Mutating an antibody Fv against a Burkholderiales cupin

Target cupin: MDIEAFKRKLIADGYLEIVEKTIEPNHVIDLHSHPYDVRALVLAGSATIACSGEAPRVYQAGDILEVEAGREHTEHYGPDGYSFLVGRRHRG

Starting Fv: VH: EVQLVESGGGLVKPGGSLKLSCAASGFTFSKYVLSWVRQSPEKRLEWVAEVTALLGLTYYPDTLTGRFTISRDNAKNTLYLEMTSLRSEDTAMYYCASEKNGREYWGQGTLVTVSA VL: DIVMTQSPSSLAVSVGEKVTMSCRSSQSLLDDFDGNLDLAWFQQKPGQSPKMLIYWASKRASGVPDRFTGSGSGTDFTLTISSVQAEDLAVYYCKQTLLGVTFGGGTKLEIK

Structure prediction before any mutation:
């Protein structure tokens, strides 16, 4: 897991808005979607992400999360918070 | 108590270079996003640079890319701004700021004057 | 870039009066990653550096008196001072941090 390699791959795949983000412990985001593709590398903490039509999955440090544009999902962040490096890719 | 103390400002000729420092105390420096913001003589505030907490990613407004470099030294609790190719419009009070979970703290500023 | 527009540019009121001032953004400041509004208010008293009053549109920073209230959503935000005090003489700035960082032009509050 090489942070610079992950970042270069984001750029190569069109995820040009790259942000480091930290979420407070136990935060919850109800069902929603966004108009862009998201790819994130988890840096610390944990989150449970439930996309429509899929079973909930727990993401921890080292895991890669992807959620495509328009995909509805919920987010439940763990007791230690959650930090990630995330790229947004806008569709056409 | 949270403290941010900027230094390194002064008078410099156009085309010159200057390196600003910001010494921090009273908080866990490595956990905070750090930034530089400047205020013109007309009192307009302009973000200049940002460096993130975990990965040390740097961001700049398009107009300043290539001339200014932000860096942080977590071992010394110090933030830096290296400025090159200075112009008269860079004359401003330069503030150091720290941010975590939406809450921000600012220093008292250091004055940079670019004049022939 | 997100443009931040503040109004009015200045106003003068007497101690004890209620003051409202406006900040408008060129696009929504809702941050999809955490559900917060990435809008903050700062106070700059004469001769001092800016000090944060409000973050996430409506949360008061530590030590900020209850008379300061932030409100709004989407693109329209308001700072309200319920009963102005003499020490509130300052310029007030709004700031967005959703996409880059942009400040409004400020609202100068004077005390009659």
């Amino acid at each position: 897991m090489d942070i610079e390699a992950f970042k270069r791959k984001l750029i190569a795949d069109g995820y040009l808005e790259i942000v480091e983000k930290t979420i407070e412990p136990n935060h919850v985001i109800d069902l929603h979607s966004h108009p862009y593709d998201v790819r994130a590398l988890v840096l610390a903490g944990s989150a449970t992400i439930a996309c429509s039509g899929e079973a909930p999955r727990v993401y921890q440090a080292g895991d890669i999360l992807e959620v495509e544009a328009g995909r509805e999902h919920t987010e439940h962040y763990g007791p230690d918070g959650y930090s990630f490096l995330v790229g947004r890719r806008h569709r056409g | 108590e949270v403290q941010l103390v900027e230094s390194g400002g002064g008078l410099v000729k156009p085309g010159g270079s200057l390196k600003l420092s910001c010494a921090a105390s009273g908080f866990t420096f490595s956990k905070y996003v750090l930034s530089w913001v400047r205020q013109s003589p007309e009192k307009r505030l302009e973000w200049v640079a940002e460096v993130t907490a975990l990965l040390g990613l740097t961001y700049y407004p398009d107009t300043l890319t290539g001339r200014f470099t932000i860096s942080r030294d977590n071992a010394k609790n110090t933030l830096y701004l290296e400025m090159t190719s200075l112009r008269s419009e860079d004359t401003a009070m330069y503030y150091c700021a720290s941010e975590k979970n939406g809450r921000e703290y600012w220093g008292q500023g250091t004055l940079v004057t670019v004049s022939a | 870039d997100i443009v931040m527009t503040q109004s009015p540019s200045s106003l003068a009121v007497s101690v004890g009066e209620k003051v409202t001032m406006s900040c408008r953004s060129s696009q929504s400041l809702l941050d999809d990653f955490d559900g917060n509004l990435d809008l903050a208010w700062f106070q700059q008293k004469p001769g001092q550096s800016p000090k944060m009053l409000i973050y996430w549109a409506s949360k008061r920073a530590s030590g900020v008196p209850d008379r300061f209230t932030g409100s709004g959503s989407g693109t329209d935000f308001t700072l309200t001072i319920s009963s102005v005090q003499a020490e509130d003489l300052a310029v007030y700035y709004c700031k967005q941090t959703l996409l880059g960082v942009t400040f409004g032009g400020g609202t100068k509050l004077e005390i009659k």

In the starting model, VH CDR-H2 gripped the target's Glu20 and lay against Ile3, Leu43 and Leu85, while VL CDR-L1 sat around Lys21, near Tyr36 and Arg88. Binder residues are always marked VH or VL, and unmarked ones belong to the target. Numbering is sequential along each chain, not an antibody scheme. All structures and outcomes were computed, with predicted complexes judged at their interface, and nothing was measured. Each mutant was built on and compared with the incumbent, the best design up to then.

VL Phe33Glu replaced a ring lying against Lys21, Val38, Phe84, Val86 and Arg88. This mutation was predicted to strengthen the interaction, and it was kept. The glutamate formed salt bridges to Lys21 and Arg88 and hydrogen-bonded to Tyr36. Pairing with both positive charges apparently outweighed the lost hydrophobic contact.

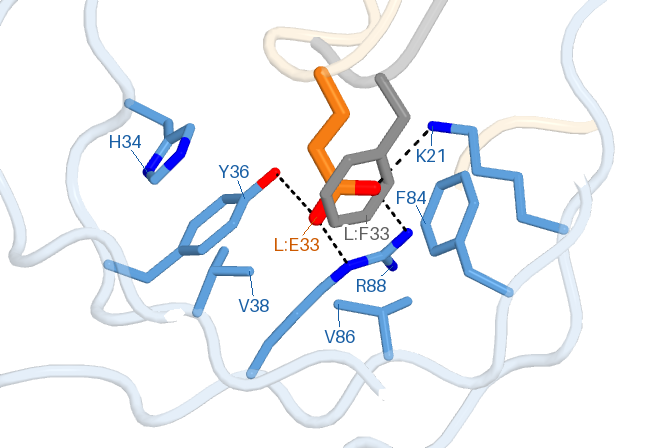
VL Phe33Glu near Lys21, Tyr36 and Arg88, with the old side chain gray, the new one orange and target residues blue. Throughout, dashed lines are the polar contacts of just the one model drawn; the text follows the consensus of the predictions, so the two can differ.

VH Asn101Tyr changed a CDR-H3 residue that touched only Glu24. Predicted binding improved, and this mutant became the incumbent. The tyrosine spanned Thr22, Ile23, Glu24 and Pro25, probably because a broad ring could cover surface beyond asparagine's reach.

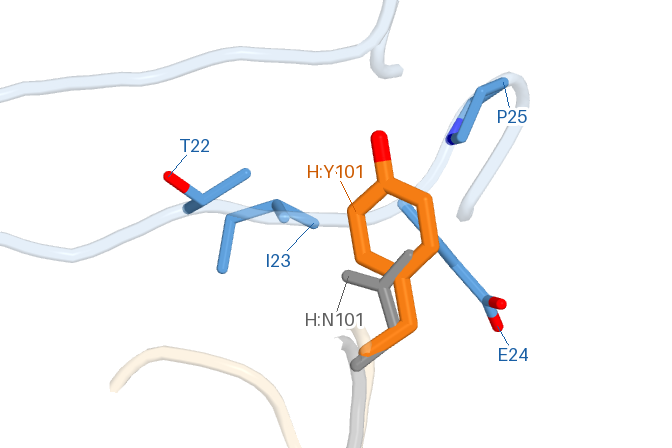
VH Asn101Tyr with Thr22, Ile23, Glu24 and Pro25.

VH Leu54Phe/Leu55Gln altered two leucines that both touched Leu43, with VH Leu55 also contacting Ile3, Glu20 and Leu85. The model made this a looser partner for the target. The phenylalanine added contacts with Ala44 and Ser83, but the glutamine lost Leu85. A polar amide may suit this greasy patch poorly, though neither mutation was tried alone.

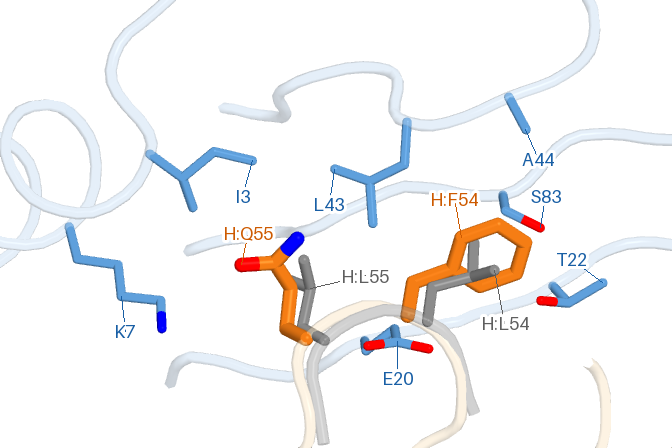
VH Leu54Phe/Leu55Gln with Ile3, Glu20, Leu43, Ala44 and Ser83.

VL Asp31Thr changed a residue that formed a salt bridge with Lys21. In this mutant, the predicted interaction was far weaker than in the incumbent. The threonine hydrogen-bonded to the Ser33 backbone instead, and the loop's contacts shifted. VL Asp32 picked up Lys21, but that seemingly could not replace the original pairing.

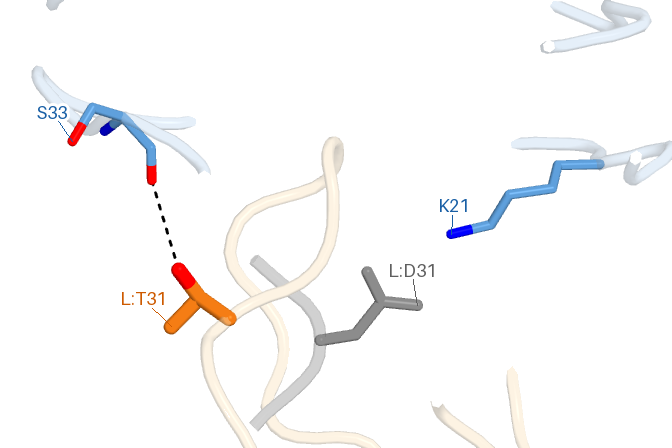
VL Asp31Thr with Lys21 and Ser33.

VL Asp34Phe replaced another salt-bridge partner of Lys21, one that also touched Ile23 and made a backbone hydrogen bond with His27. Predicted affinity fell. The ring nestled against Lys21, Ile23, Ile29 and Phe84, but both polar links vanished, as did the bridge from VL Glu33 to Lys21. Charge pairing seemed worth more here than added packing.

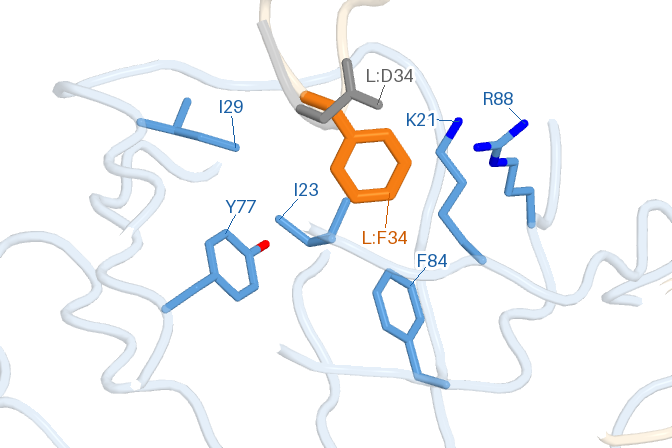
VL Asp34Phe with Lys21, Ile23, Ile29 and Phe84.

VH Ala53Tyr/Tyr101Phe changed an alanine with a backbone hydrogen bond to Glu20, along with the tyrosine covering Thr22 through Pro25. Together they were predicted to weaken the interaction. VH Tyr53 traded the Glu20 bond for one to Thr22, and VH Phe101 no longer reached Ile23. Either loss could have been responsible.

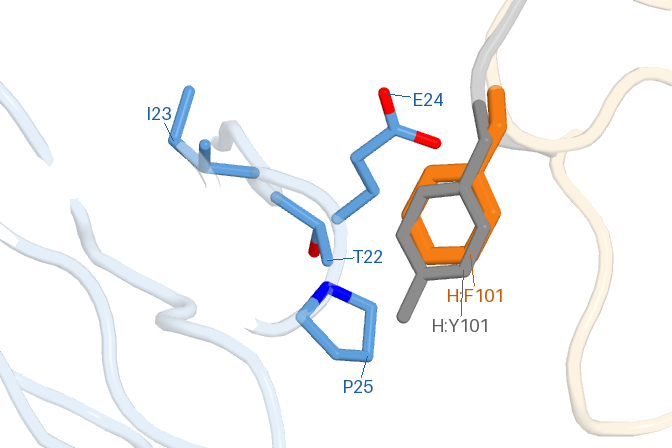
VH Tyr101Phe with Thr22, Ile23, Glu24 and Pro25.

VH Gly56Thr/Tyr101Thr swapped a glycine that grazed Glu20 and the same tyrosine over Thr22 through Pro25. Modelled binding deteriorated sharply. VH Thr56 still only grazed Glu20, while VH Thr101 merely brushed Glu24. Losing the ring's coverage was the likelier cause, although the pair did not separate the two.

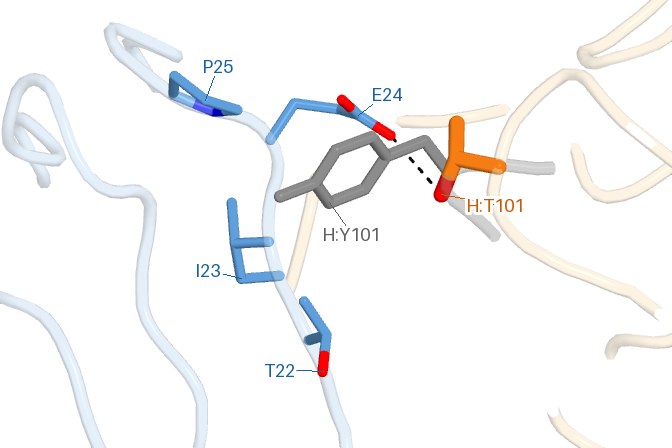
VH Tyr101Thr with Thr22, Ile23, Glu24 and Pro25.

VL Gly35Val/Asn36His changed two residues that had only fleeting contact with Ile29 and His27, respectively. With both in place, the target was expected to find the Fv a tighter partner, and both were carried forward. The valine settled against Ile29 and His32, while the histidine hydrogen-bonded to Glu24 and leaned on His27. Together they appeared to engage an underused edge of the site.

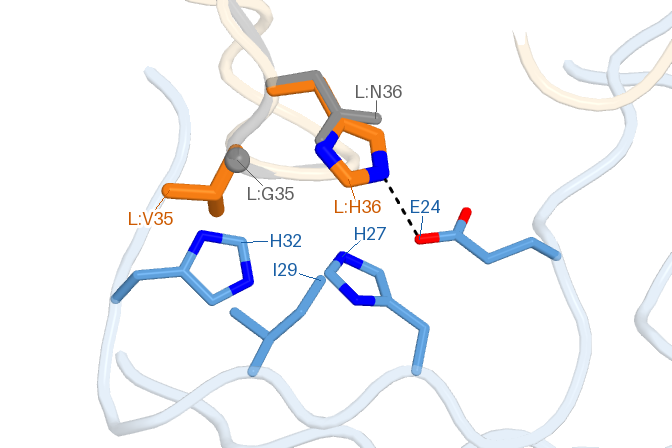
VL Gly35Val/Asn36His with Glu24, His27, Ile29 and His32.

VL Val35Tyr enlarged the side chain resting on Ile29 and His32. The computed interaction was about as strong as before, so the incumbent stayed. The tyrosine touched the same two residues, while VL His36 slipped off His27. The extra bulk seemed to buy nothing.

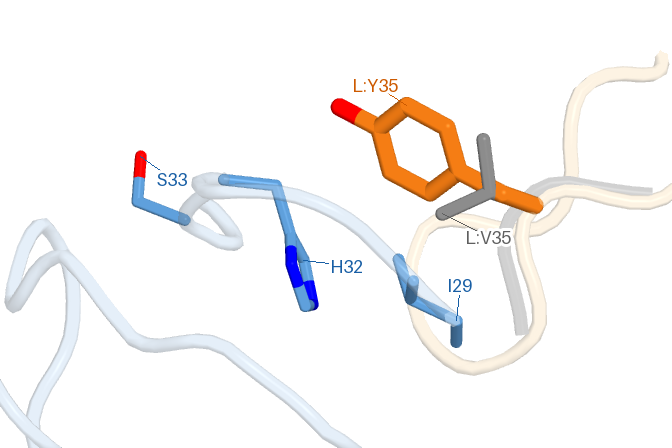
VL Val35Tyr with Ile29, His32 and Ser33.

VL His36Asn reverted the residue contacting Glu24 and His27, leaving VL Val35 in place. Predicted affinity dropped steeply. The asparagine held no lasting contact, VL Val35 lost His32, and VL Glu33 lost its hydrogen bond to Tyr36. This isolated the histidine's importance and suggested that it also steadied the loop.

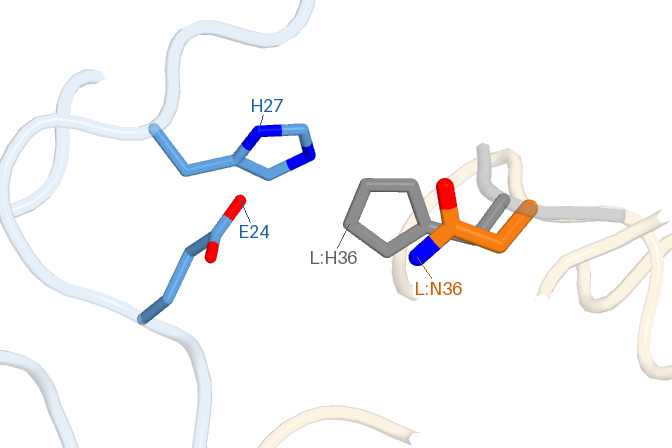
VL His36Asn with Glu24 and His27.

VH Gly56Asp put an acid where glycine had hardly touched Glu20. It was predicted to leave the interaction essentially alone and was not kept. The aspartate stayed just as peripheral, which suggested that this side chain had little to do with the interface.

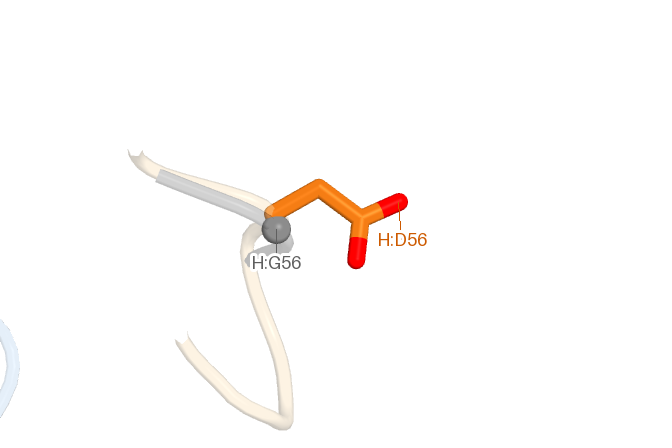
VH Gly56Asp, with no target residue close enough to draw.

VH Leu54Asn/Leu55Arg replaced both leucines on the patch around Leu43, each also backbone-bonded to Glu20. Predicted binding was far worse than the incumbent's. The model could not place this mutant reliably, so its contacts were unknown. Putting polar and charged groups on a hydrophobic surface was a plausible cause.

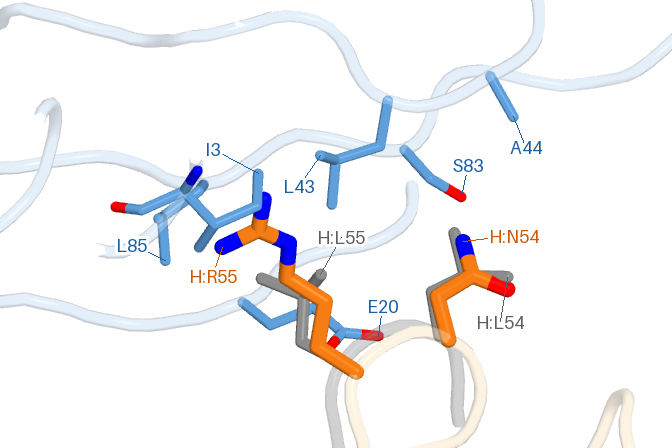
VH Leu54Asn/Leu55Arg laid onto the earlier design's pose, with Ile3, Glu20, Leu43 and Leu85.

VH Leu57Val shortened a residue that only skimmed Lys7, Glu20 and Leu85. The resulting Fv was modelled as a looser partner. The valine brushed just Glu20, and two nearby hydrogen bonds disappeared, from the VH Ala53 backbone to Glu20 and from VH Tyr59 to the Ile18 backbone. The leucine may have helped hold CDR-H2 in position.

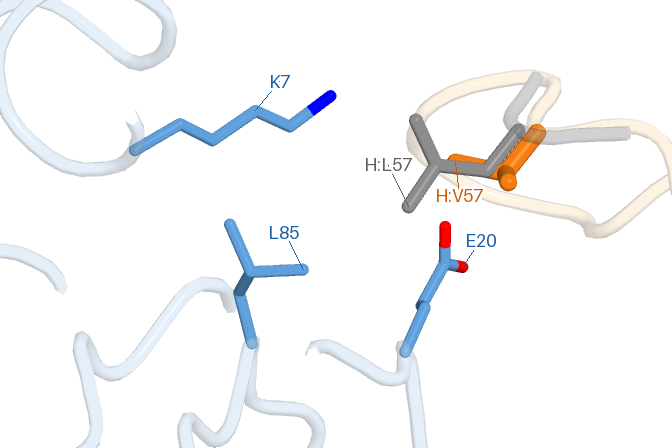
VH Leu57Val with Lys7, Glu20 and Leu85.

VL Val35Glu introduced a charge where valine lay against Ile29 and His32. In this mutant, predicted binding roughly matched the incumbent's, and valine was retained. The glutamate kept both contacts, though VL His36 again lost His27. Three very different side chains had fared alike, suggesting a tolerant position.

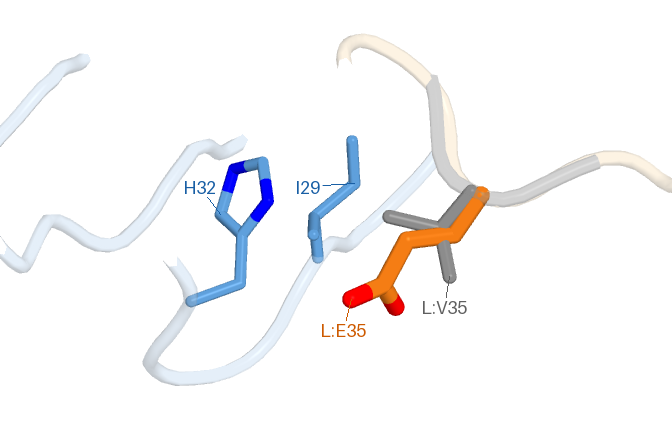
VL Val35Glu with Ile29 and His32.

VL Glu33Asp took one methylene from the side chain linking Lys21, Arg88 and Tyr36. Computed affinity was greatly reduced. The aspartate touched only Ile29, and VL Asp34 lost its bridge to Lys21, although VL Asp32 gained one to Arg88. The charge was the same, so reach was probably what mattered.

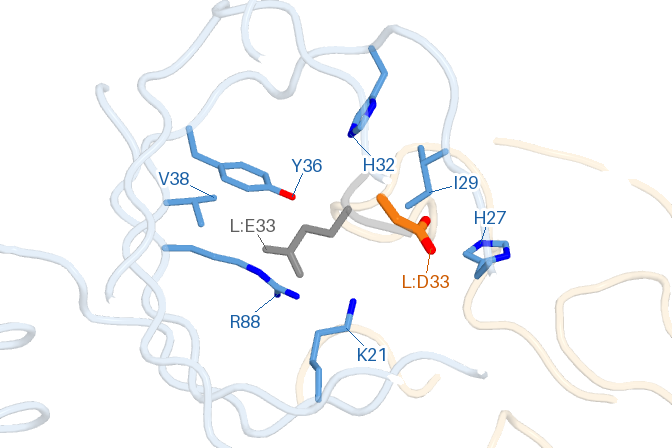
VL Glu33Asp with Lys21, Ile29, Tyr36 and Arg88.

VL Glu33Thr put a small neutral residue in place of that same link to Lys21, Arg88 and Tyr36. It was predicted to weaken the interaction severely. The threonine found no stable contact, and neighboring VL residues let go of Pro35, Ile23 and His27. It presumably offered neither glutamate's charge and reach nor the original phenylalanine's packing.

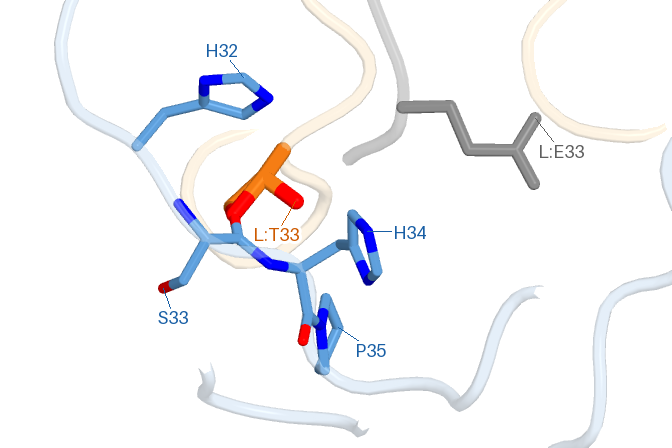
VL Glu33Thr with His32, Ser33, His34 and Pro35, the old binder laid onto the new pose.

VH Tyr101Lys exchanged the ring over Thr22 through Pro25 for a flexible, positive side chain. Modelled binding declined. The lysine only grazed Thr22 and made no salt bridge with nearby Glu24, again suggesting that this spot favored a broad packing surface.

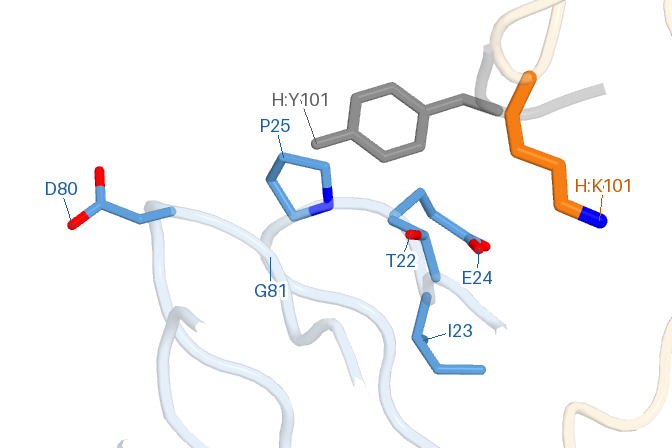
VH Tyr101Lys with Thr22, Ile23, Glu24 and Pro25.

VL Asp31Ser/Asp34Gly changed both aspartates paired with Lys21. The target was expected to find this Fv a far looser partner. Both new residues made only glancing contacts, and new bridges from VL Asp32 to Lys21 and Arg88 apparently could not compensate. This agreed with the earlier single mutants at each position.

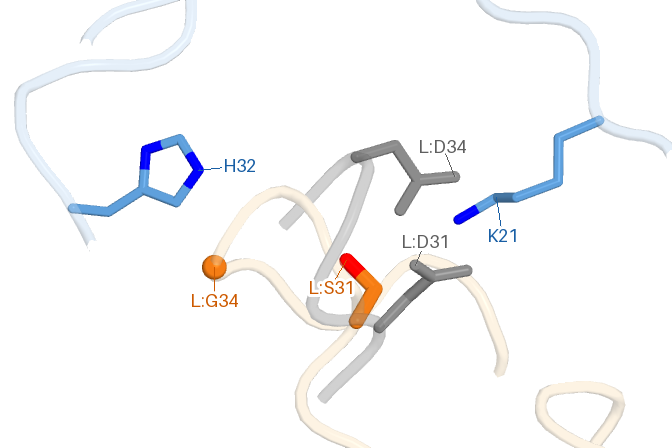
VL Asp31Ser/Asp34Gly with Lys21 and His32, the old binder laid onto the new pose.

The best design overall carried VH Asn101Tyr and VL Phe33Glu/Gly35Val/Asn36His. It was predicted to bind far better than the start, with a confidently modelled interface.

Final Fv: VH: EVQLVESGGGLVKPGGSLKLSCAASGFTFSKYVLSWVRQSPEKRLEWVAEVTALLGLTYYPDTLTGRFTISRDNAKNTLYLEMTSLRSEDTAMYYCASEKYGREYWGQGTLVTVSA VL: DIVMTQSPSSLAVSVGEKVTMSCRSSQSLLDDEDVHLDLAWFQQKPGQSPKMLIYWASKRASGVPDRFTGSGSGTDFTLTISSVQAEDLAVYYCKQTLLGVTFGGGTKLEIK

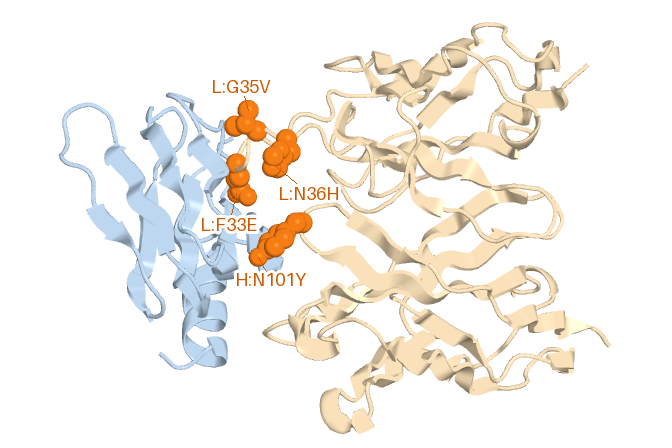
The final complex, with the target pale blue, the binder pale orange and side chains that differ from the start as orange spheres.

For this target, the predictions favored an acidic CDR-L1, with VL Asp31, Glu33 and Asp34 surrounding Lys21 and the glutamate long enough to reach Arg88 and Tyr36 too. They favored VL His36 against Glu24 and His27, and VH Tyr101 across Thr22 through Pro25. In CDR-H2, they favored keeping the hydrogen bonds to Glu20, VH Leu54 and Leu55 on the hydrophobic patch, and VH Leu57 beside them. VL position 35 and VH position 56 looked tolerant. The changes to avoid were neutralizing those acids, shortening the glutamate, shrinking the histidine or VH Leu57, losing the ring at VH position 101, and probably putting polar residues on the patch around Leu43.